Sequence variants of a minibinder against ribonuclease 3

The starting design is a helical minibinder of 64 residues, and its placement on the target, bacterial ribonuclease 3, is uncertain. All structures and binding effects here are computed, and experiments might show otherwise.

Target sequence: MKALLTMLNLPYKDESLYELALTHASFANENQTEKNEKLEFLGDSVIGIMMSDYLYREDLADEGTMTKRRAQAVCEEALVKYAETIKLKDYIKLGRGEMNKGANDAMIADAFEALFGAIYLDLGFKWAQKTFDKVIVPNLNLVWNIKDYKSTLQEYIQAGDKRSISYHITKETGPSHNKEFEASVRLDNIITLGVGTGKTKKEAEQNAAKDALKKGNYDHQETL

Starting binder sequence: MTEADVVAADIIRGILDHLRRRNLDSSDFEIVDLVRFLAHDVFPDVDLTSERIRELLDRVKAEQ

This is the structural model for those sequences.
């Protein structure tokens, strides 16, 4: 834990806030869990205001675009990517059963929010802002690209080969008001590269592309 | 709407979304106080009053 705070260059005053932020419910008692949840809530709000202010100052086209970009930048997947840059996963305290599985994305995202809550309570907005500028802002372009897996896969395939990719809805289940779709993405209409599901055909295709990128060892396109 | 009003409304949306996701409750007074403190840190030269933040809170609630 002290190694993390030193890496962030934080002149911390109350080490117990950071210990609480990094303690998952599987390790914590009910009182600590309740306090950790309050840190997460505060941290979400602190990150939120700094992100909204950042996006507003970047002179984005309209409020709808700003809202969409903010949602992308503070979603679970985004928070996990920021947390990876500071190796936050290594500092999360887990209970014995959870330690064998390791921290999942939800636990990592929650701990990242709680960390900002702790920084804000301990050191104030100035230091929360400095941490935001150091950890979040440099990674925003990677985060905004996460949601366009179809385009990423297309570019990778076209860069190396004159082969085509195609998307096929392979399954449609559920009642008319709550459908679930399965899609596959195929190379040259034959070789299945990935499979994904979603509540819309478009979402299923995006998740199929995401699956193909992971299976095809294309992950170096998503490295920091 | 001012820059401060836009950012404050956006934060209110985030707060309400967080409370909903976690099945948590918070009083309107507590939400207004949190938003006022955070907005003051971001816009130190703007006096965004509790009354204005309450108007924004009510407006955001009506959107949802």
């Amino acid at each position: 834990m002290k190694a993390l705070l030193t890496m962030l260059n934080l002149p911390y005053k109350d080490e117990s806030l950071y210990e609480l932020a990094l303690t998952h419910a599987s390790f914590a008692n009910e009182n600590q869990t309740e306090k950790n949840e309050k840190l997460e809530f505060l941290g979400d709000s602190v990150i939120g205001i700094m992100m909204s202010d950042y996006l507003y100052r970047e002179d984005l086209a309209d409020e709808g675009t700003m809202t969409k970009r903010r949602a992308q930048a503070v979603c679970e997947e985004a928070l996990v990517k920021y947390a990876e840059t500071i190796k936050l996963k290594d500092y999360i305290k887990l209970g014995r059963g959870e330690m064998n599985k390791g921290a999942n994305d939800a636990m990592i995202a929650d701990a990242f929010e709680a960390l900002f809550g702790a920084i804000y309570l301990d050191l104030g907005f100035k230091w929360a802002q400095k941490t935001f500028d150091k950890v979040i802002v440099p990674n925003l372009n990677l985060v905004w690209n996460i949601k366009d897996y179809k385009s990423t896969l297309q570019e990778y395939i076209q860069a190396g080969d004159k082969r085509s990719i195609s998307y096929h809805i392979t399954k449609e289940t559920g009642p008319s008001h709550n459908k679930e779709f399965e899609a596959s993405v195929r190379l040259d209409n034959i070789i299945t590269l990935g499979v994904g599901t979603g509540k819309t055909k478009k979402e299923a295709e995006q998740n199929a592309a995401k699956d193909a990128l992971k299976k095809g060892n294309y992950d170096h396109q998503e490295t920091l | 709407m001012t820059e401060a009003d836009v950012v404050a409304a956006d934060i209110i949306r985030g707060i309400l979304d967080h409370l909903r996701r976690r099945n948590l409750d918070s009083s309107d007074f507590e939400i207004v106080d949190l938003v006022r403190f955070l907005a003051h840190d971001v816009f130190p030269d703007v006096d965004l009053t509790s009354e204005r933040i309450r108007e924004l809170l009510d407006r955001v609630k009506a959107e949802q």

Each trial mutates the template, meaning the best design so far, and is compared with it. Mutations always refer to the binder.

Scoring His18Tyr suggests poorer binding to the target. The mutation puts a larger aromatic ring on helix 1, but neither version has a reliable placement, so contacts cannot explain the decline.

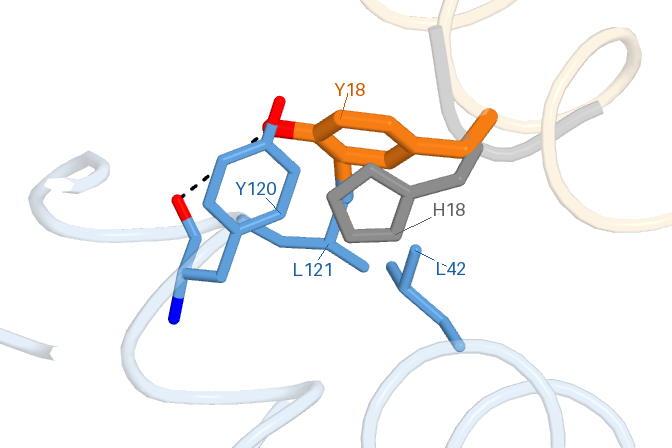
His18Tyr near target Leu42, Tyr120 and Leu121, with the old binder laid onto the new pose, the old side chain gray, the new one orange and target residues blue. Here and below, any dashes link polar atoms that lie close in one sampled model; the text counts only contacts that most of the models share.

Adding Val7Arg/His18Asn to the binder should make binding weaker. Helix 1 gains a long cationic side chain and trades a ring for a small amide. The pose stays uncertain, and the two effects cannot be separated.

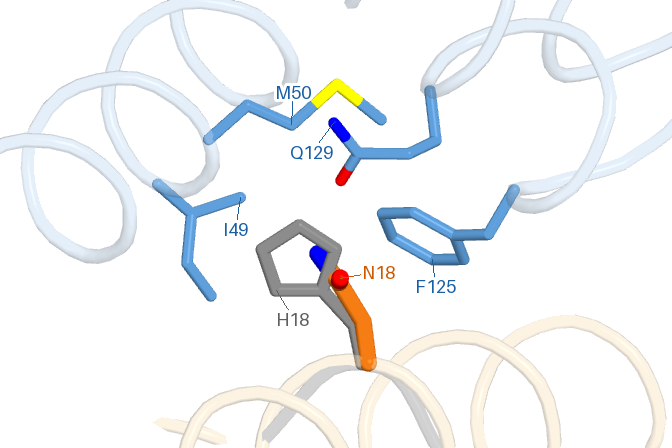
His18Asn with target Ile49, Met50, Phe125 and Gln129, the old binder overlaid on the new pose.

With Arg21Phe, the binder may well bind the target less avidly. A hydrophobic ring replaces a positive charge on helix 1, with no dependable contacts to interpret.

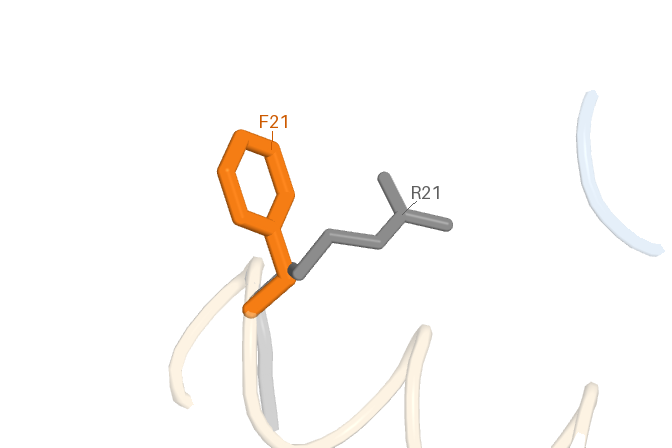
Arg21Phe, overlaid on the new pose, with no target residue close enough to draw.

Val7Gln/Ile11Tyr is predicted to reduce affinity relative to the template. Two aliphatic side chains a helical turn apart become larger and more polar. This may disturb a hydrophobic face, although no trustworthy pose supports the inference.

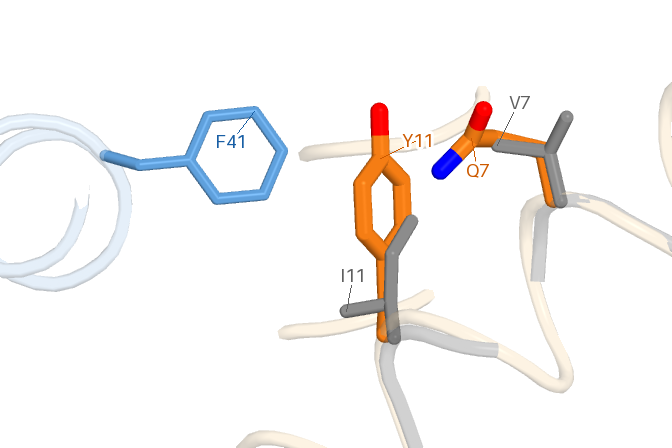
Val7Gln/Ile11Tyr, overlaid on the new pose, with target Phe41.

With Val7Arg/Arg22Asp, the binder likely ranks below the template. The pair adds a positive charge early in helix 1 and reverses one near its end. The binding mode is unresolved, and so is the cause.

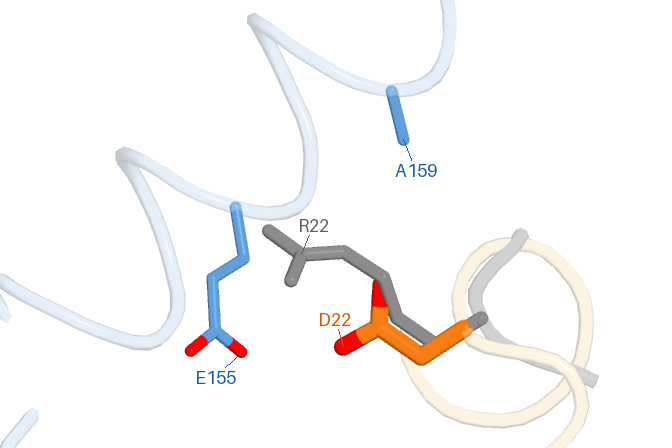
Arg22Asp, overlaid on the new pose, with target Glu155 and Ala159.

With Glu55Gln in place, predicted binding is about the same as for the template. Removing this charge from helix 3 leaves the placement in doubt, and the mutation is not kept.

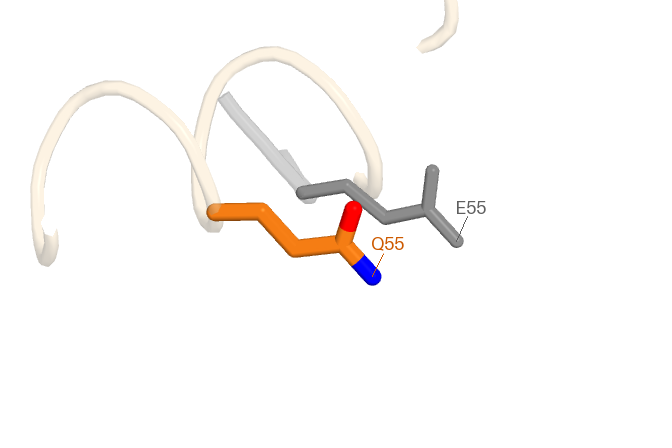
Glu55Gln, with no target residue close enough to draw.

Modelling Gly14Tyr suggests poorer binding. A bulky ring appears where helix 1 had no side chain, but the pose is too uncertain to say why this hurts. The starting design remains the template.

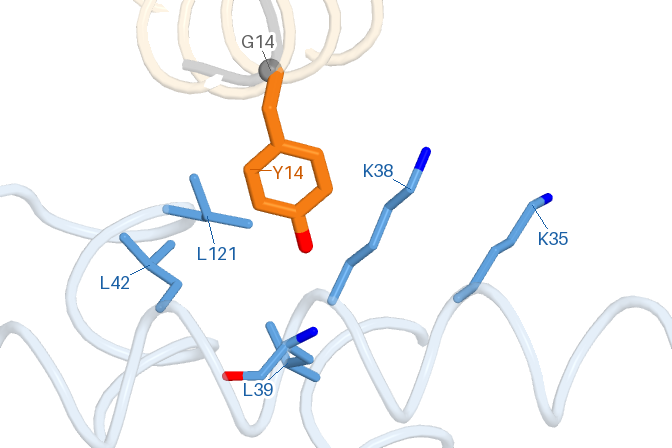
Gly14Tyr, overlaid on the new pose, with target Lys35, Lys38, Leu39, Leu42 and Leu121.

Introducing Glu3His should make binding much tighter. The binder now takes a well-defined pose, in which its His3 hydrogen-bonds to target Asp53 and rests against target Tyr56 and Arg57. Histidine offers both a hydrogen-bond donor and a flat ring, whereas glutamate would plausibly be repelled by the aspartate. This variant becomes the template.

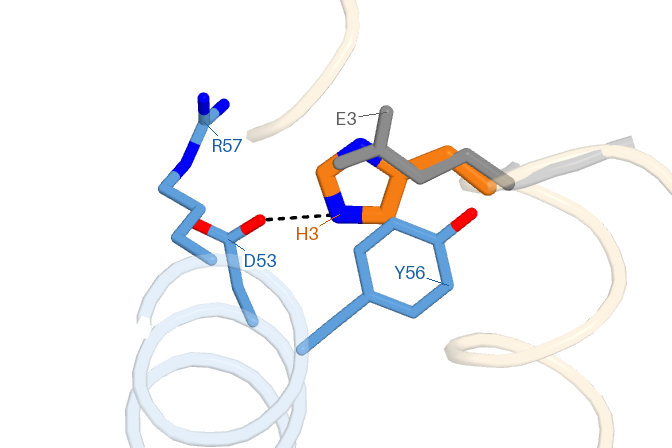
Glu3His with target Asp53, Tyr56 and Arg57.

With Arg22Lys, the binder is expected to bind more avidly. Both side chains form salt bridges with target Glu40 and Asp110, so the contacts do not explain the gain. Lysine's compact charged tip may simply fit this acidic site more easily. The mutation is carried forward alongside Glu3His.

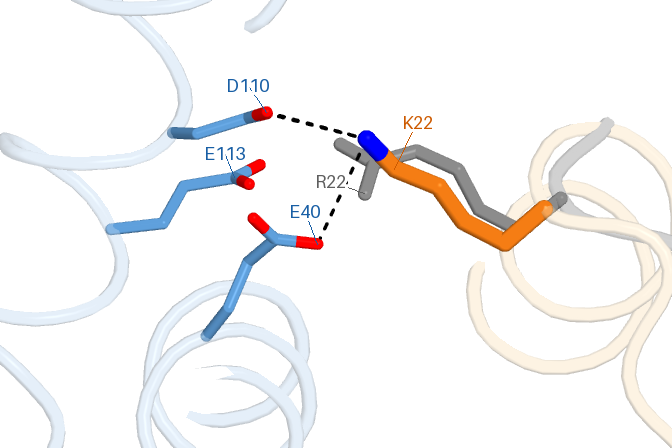
Arg22Lys with target Glu40, Asp110 and Glu113.

Val42Ala, compared with the template, is predicted to reduce affinity. On helix 2, valine lies against target Ile49, Asp53 and Phe125. Alanine no longer reaches the aspartate, and binder Leu38 also loses contact with target Ile49. The branched side chain probably fills this patch better, and it is retained.

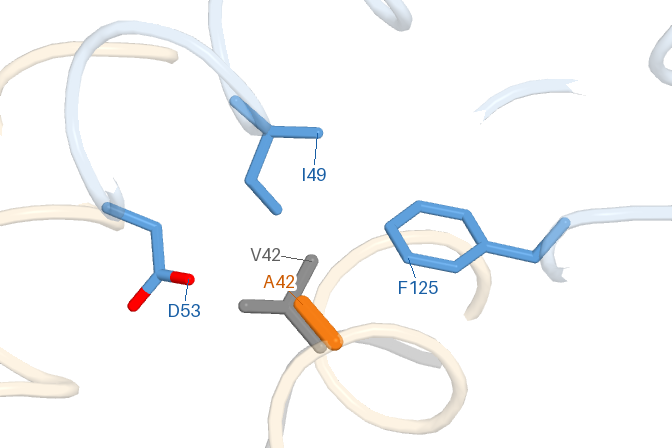
Val42Ala with target Ile49, Asp53 and Phe125.

With Val6Asn, the binder likely ranks far below the template. This helix 1 valine nestles among target Tyr56, Glu63 and Met66, and with asparagine the complex loses its defined pose. A likely reason is the cost of taking an amide out of water to place it against aromatic and methionine side chains.

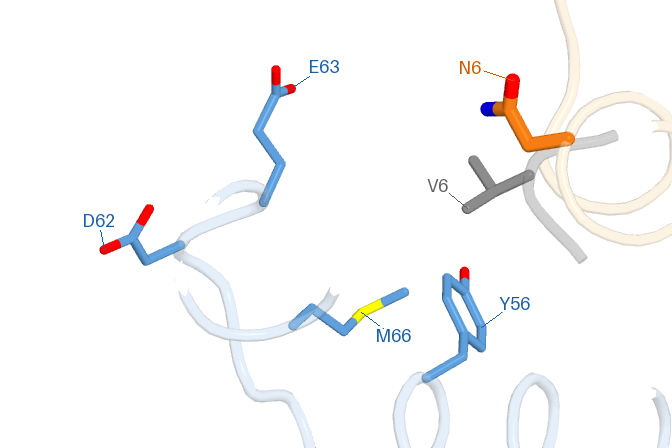
Val6Asn with target Tyr56, Asp62, Glu63 and Met66.

With Asp10Ala in place, computed binding is far weaker than for the template. From the middle of helix 1, the aspartate hydrogen-bonds to target Ser52 and Thr67, touches target Met66, and engages target Arg70 through a salt bridge and a backbone hydrogen bond. Alanine lacks the carboxylate, and the binder can no longer be placed reliably, which suggests that this polar network is an anchor.

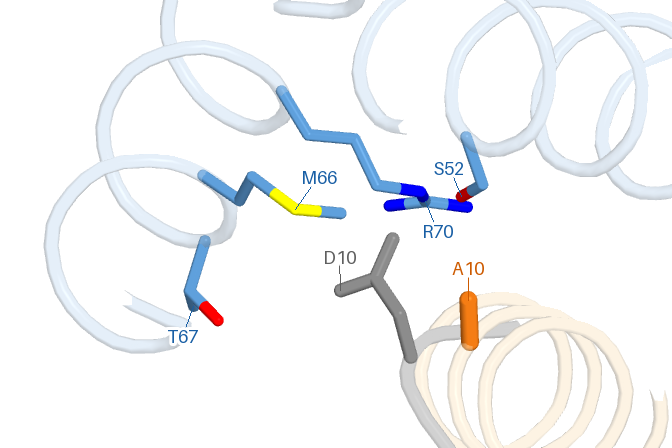
Asp10Ala with target Ser52, Met66, Thr67 and Arg70.

Scoring His3Phe/Gly14Val suggests much poorer binding. Phenylalanine keeps the contact with target Tyr56 but loses the hydrogen bond to target Asp53 and the packing against target Arg57. Valine presses on target Asp44 and Arg70, which glycine only grazes. Elsewhere, binder Arg21 gains a salt bridge to target Asp44, while binder Met1 and Arg13 lose their respective contacts with target Glu63 and Thr67. The added contacts evidently do not compensate, though either mutation could be responsible.

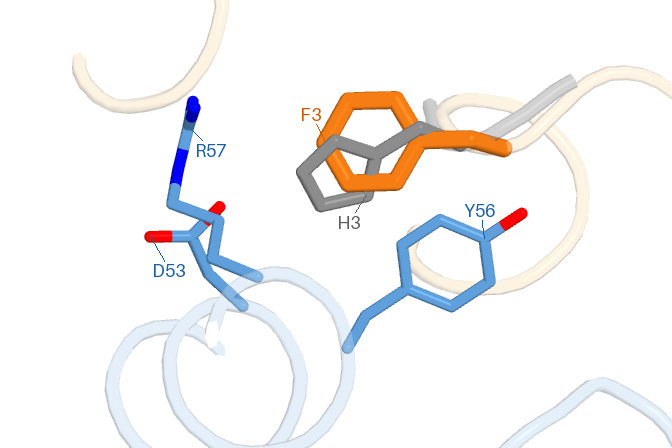
His3Phe with target Asp53, Tyr56 and Arg57.

Adding His3Glu, which restores the starting residue, should make binding far weaker. Glutamate still touches target Tyr56, but it loses target Arg57 and brings a negative charge close to target Asp53 in place of a hydrogen bond. Contacts shift along helix 1, where, for example, binder Arg13 trades its hydrogen bond to target Thr67 for a salt bridge to target Glu63. The result supports charge repulsion as a weakness of the starting design, and histidine stays.

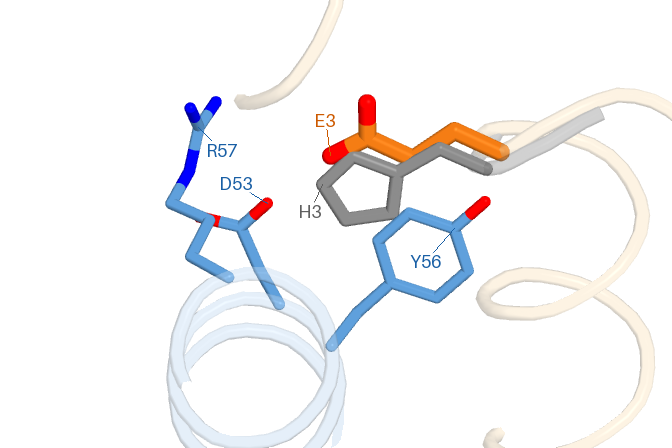
His3Glu with target Asp53, Tyr56 and Arg57.

With Asp41Gly/Phe43Ser, the binder is expected to bind much less avidly. In the template, Asp41 on helix 2 hydrogen-bonds to target Tyr120 and lies against that ring and target Phe125, while binder Phe43, in the following loop, only brushes target Asp53. The variant has no settled pose. Lost aspartate contacts, a helix loosened by glycine or the removal of the phenyl ring could each contribute.

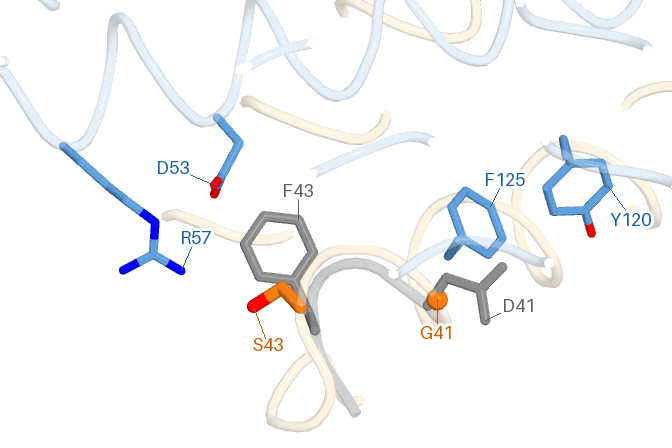
Asp41Gly/Phe43Ser with target Asp53, Arg57, Tyr120 and Phe125.

Ile11Thr/Phe37Arg, compared with the template, is predicted to enhance affinity. On helix 1, isoleucine contacts target Ser45, Gly48 and Ile49, whereas threonine keeps only the last. On helix 2, phenylalanine leans on target Tyr120, which arginine scarcely reaches. Other binder residues adjust: Asp10 gains packing against target Thr67, Ile15 meets target Ser45, Arg13 leaves target Thr67 for a salt bridge with target Glu63, and Met1 loses that glutamate. Since both mutated sites lose contact, the benefit may come from a small reseating of the binder, and neither mutation can be credited alone. Both are kept.

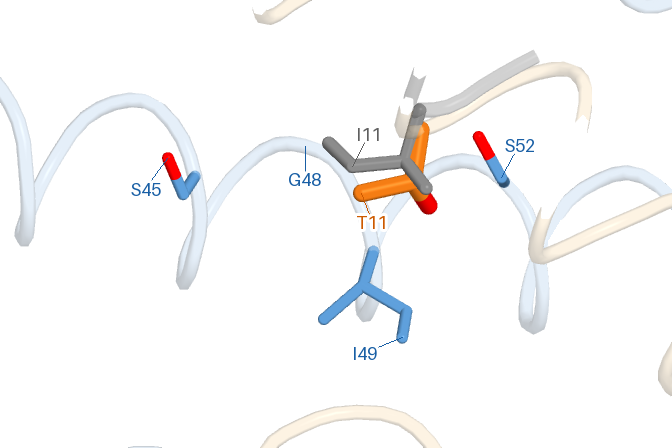
Ile11Thr with target Ser45, Gly48, Ile49 and Ser52.

The best design overall carries Glu3His/Ile11Thr/Arg22Lys/Phe37Arg. It is predicted to bind far better than the starting design, through a confidently modelled interface.

Final binder sequence: MTHADVVAADTIRGILDHLRRKNLDSSDFEIVDLVRRLAHDVFPDVDLTSERIRELLDRVKAEQ

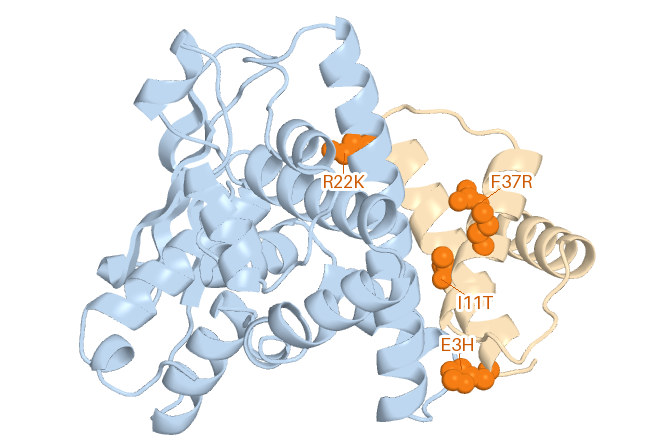
The whole final complex, with the target pale blue, the binder pale orange and the side chains that differ from the start as orange spheres.

The predictions favor a binder that lays helix 1 along the target's helices and matches their polar groups at both ends and in the middle. At binder position 3 they favor histidine, which can hydrogen-bond to target Asp53 while packing against target Tyr56 and Arg57. Position 10 calls for a carboxylate facing target Ser52, Thr67 and Arg70. Position 22 suits a cation beside target Glu40 and Asp110, with lysine preferred to arginine.

Around these anchors, the predictions favor compact hydrophobic side chains, with binder Val6 against target Tyr56 and Met66, and binder Val42 against target Ile49 and Phe125. In the final model, binder Val7 and Leu38 also cover target Ile49, binder Ile15, His18, Leu19 and Leu34 surround target Phe41, and binder Asp41 hydrogen-bonds to target Tyr120, although no trial isolates these contacts. Binder Thr11 and Arg37 are supported only as a pair. The changes to avoid are an acid at position 3, a polar amide at 6, truncation to alanine at 10 or 42, and the combinations His3Phe/Gly14Val and Asp41Gly/Phe43Ser.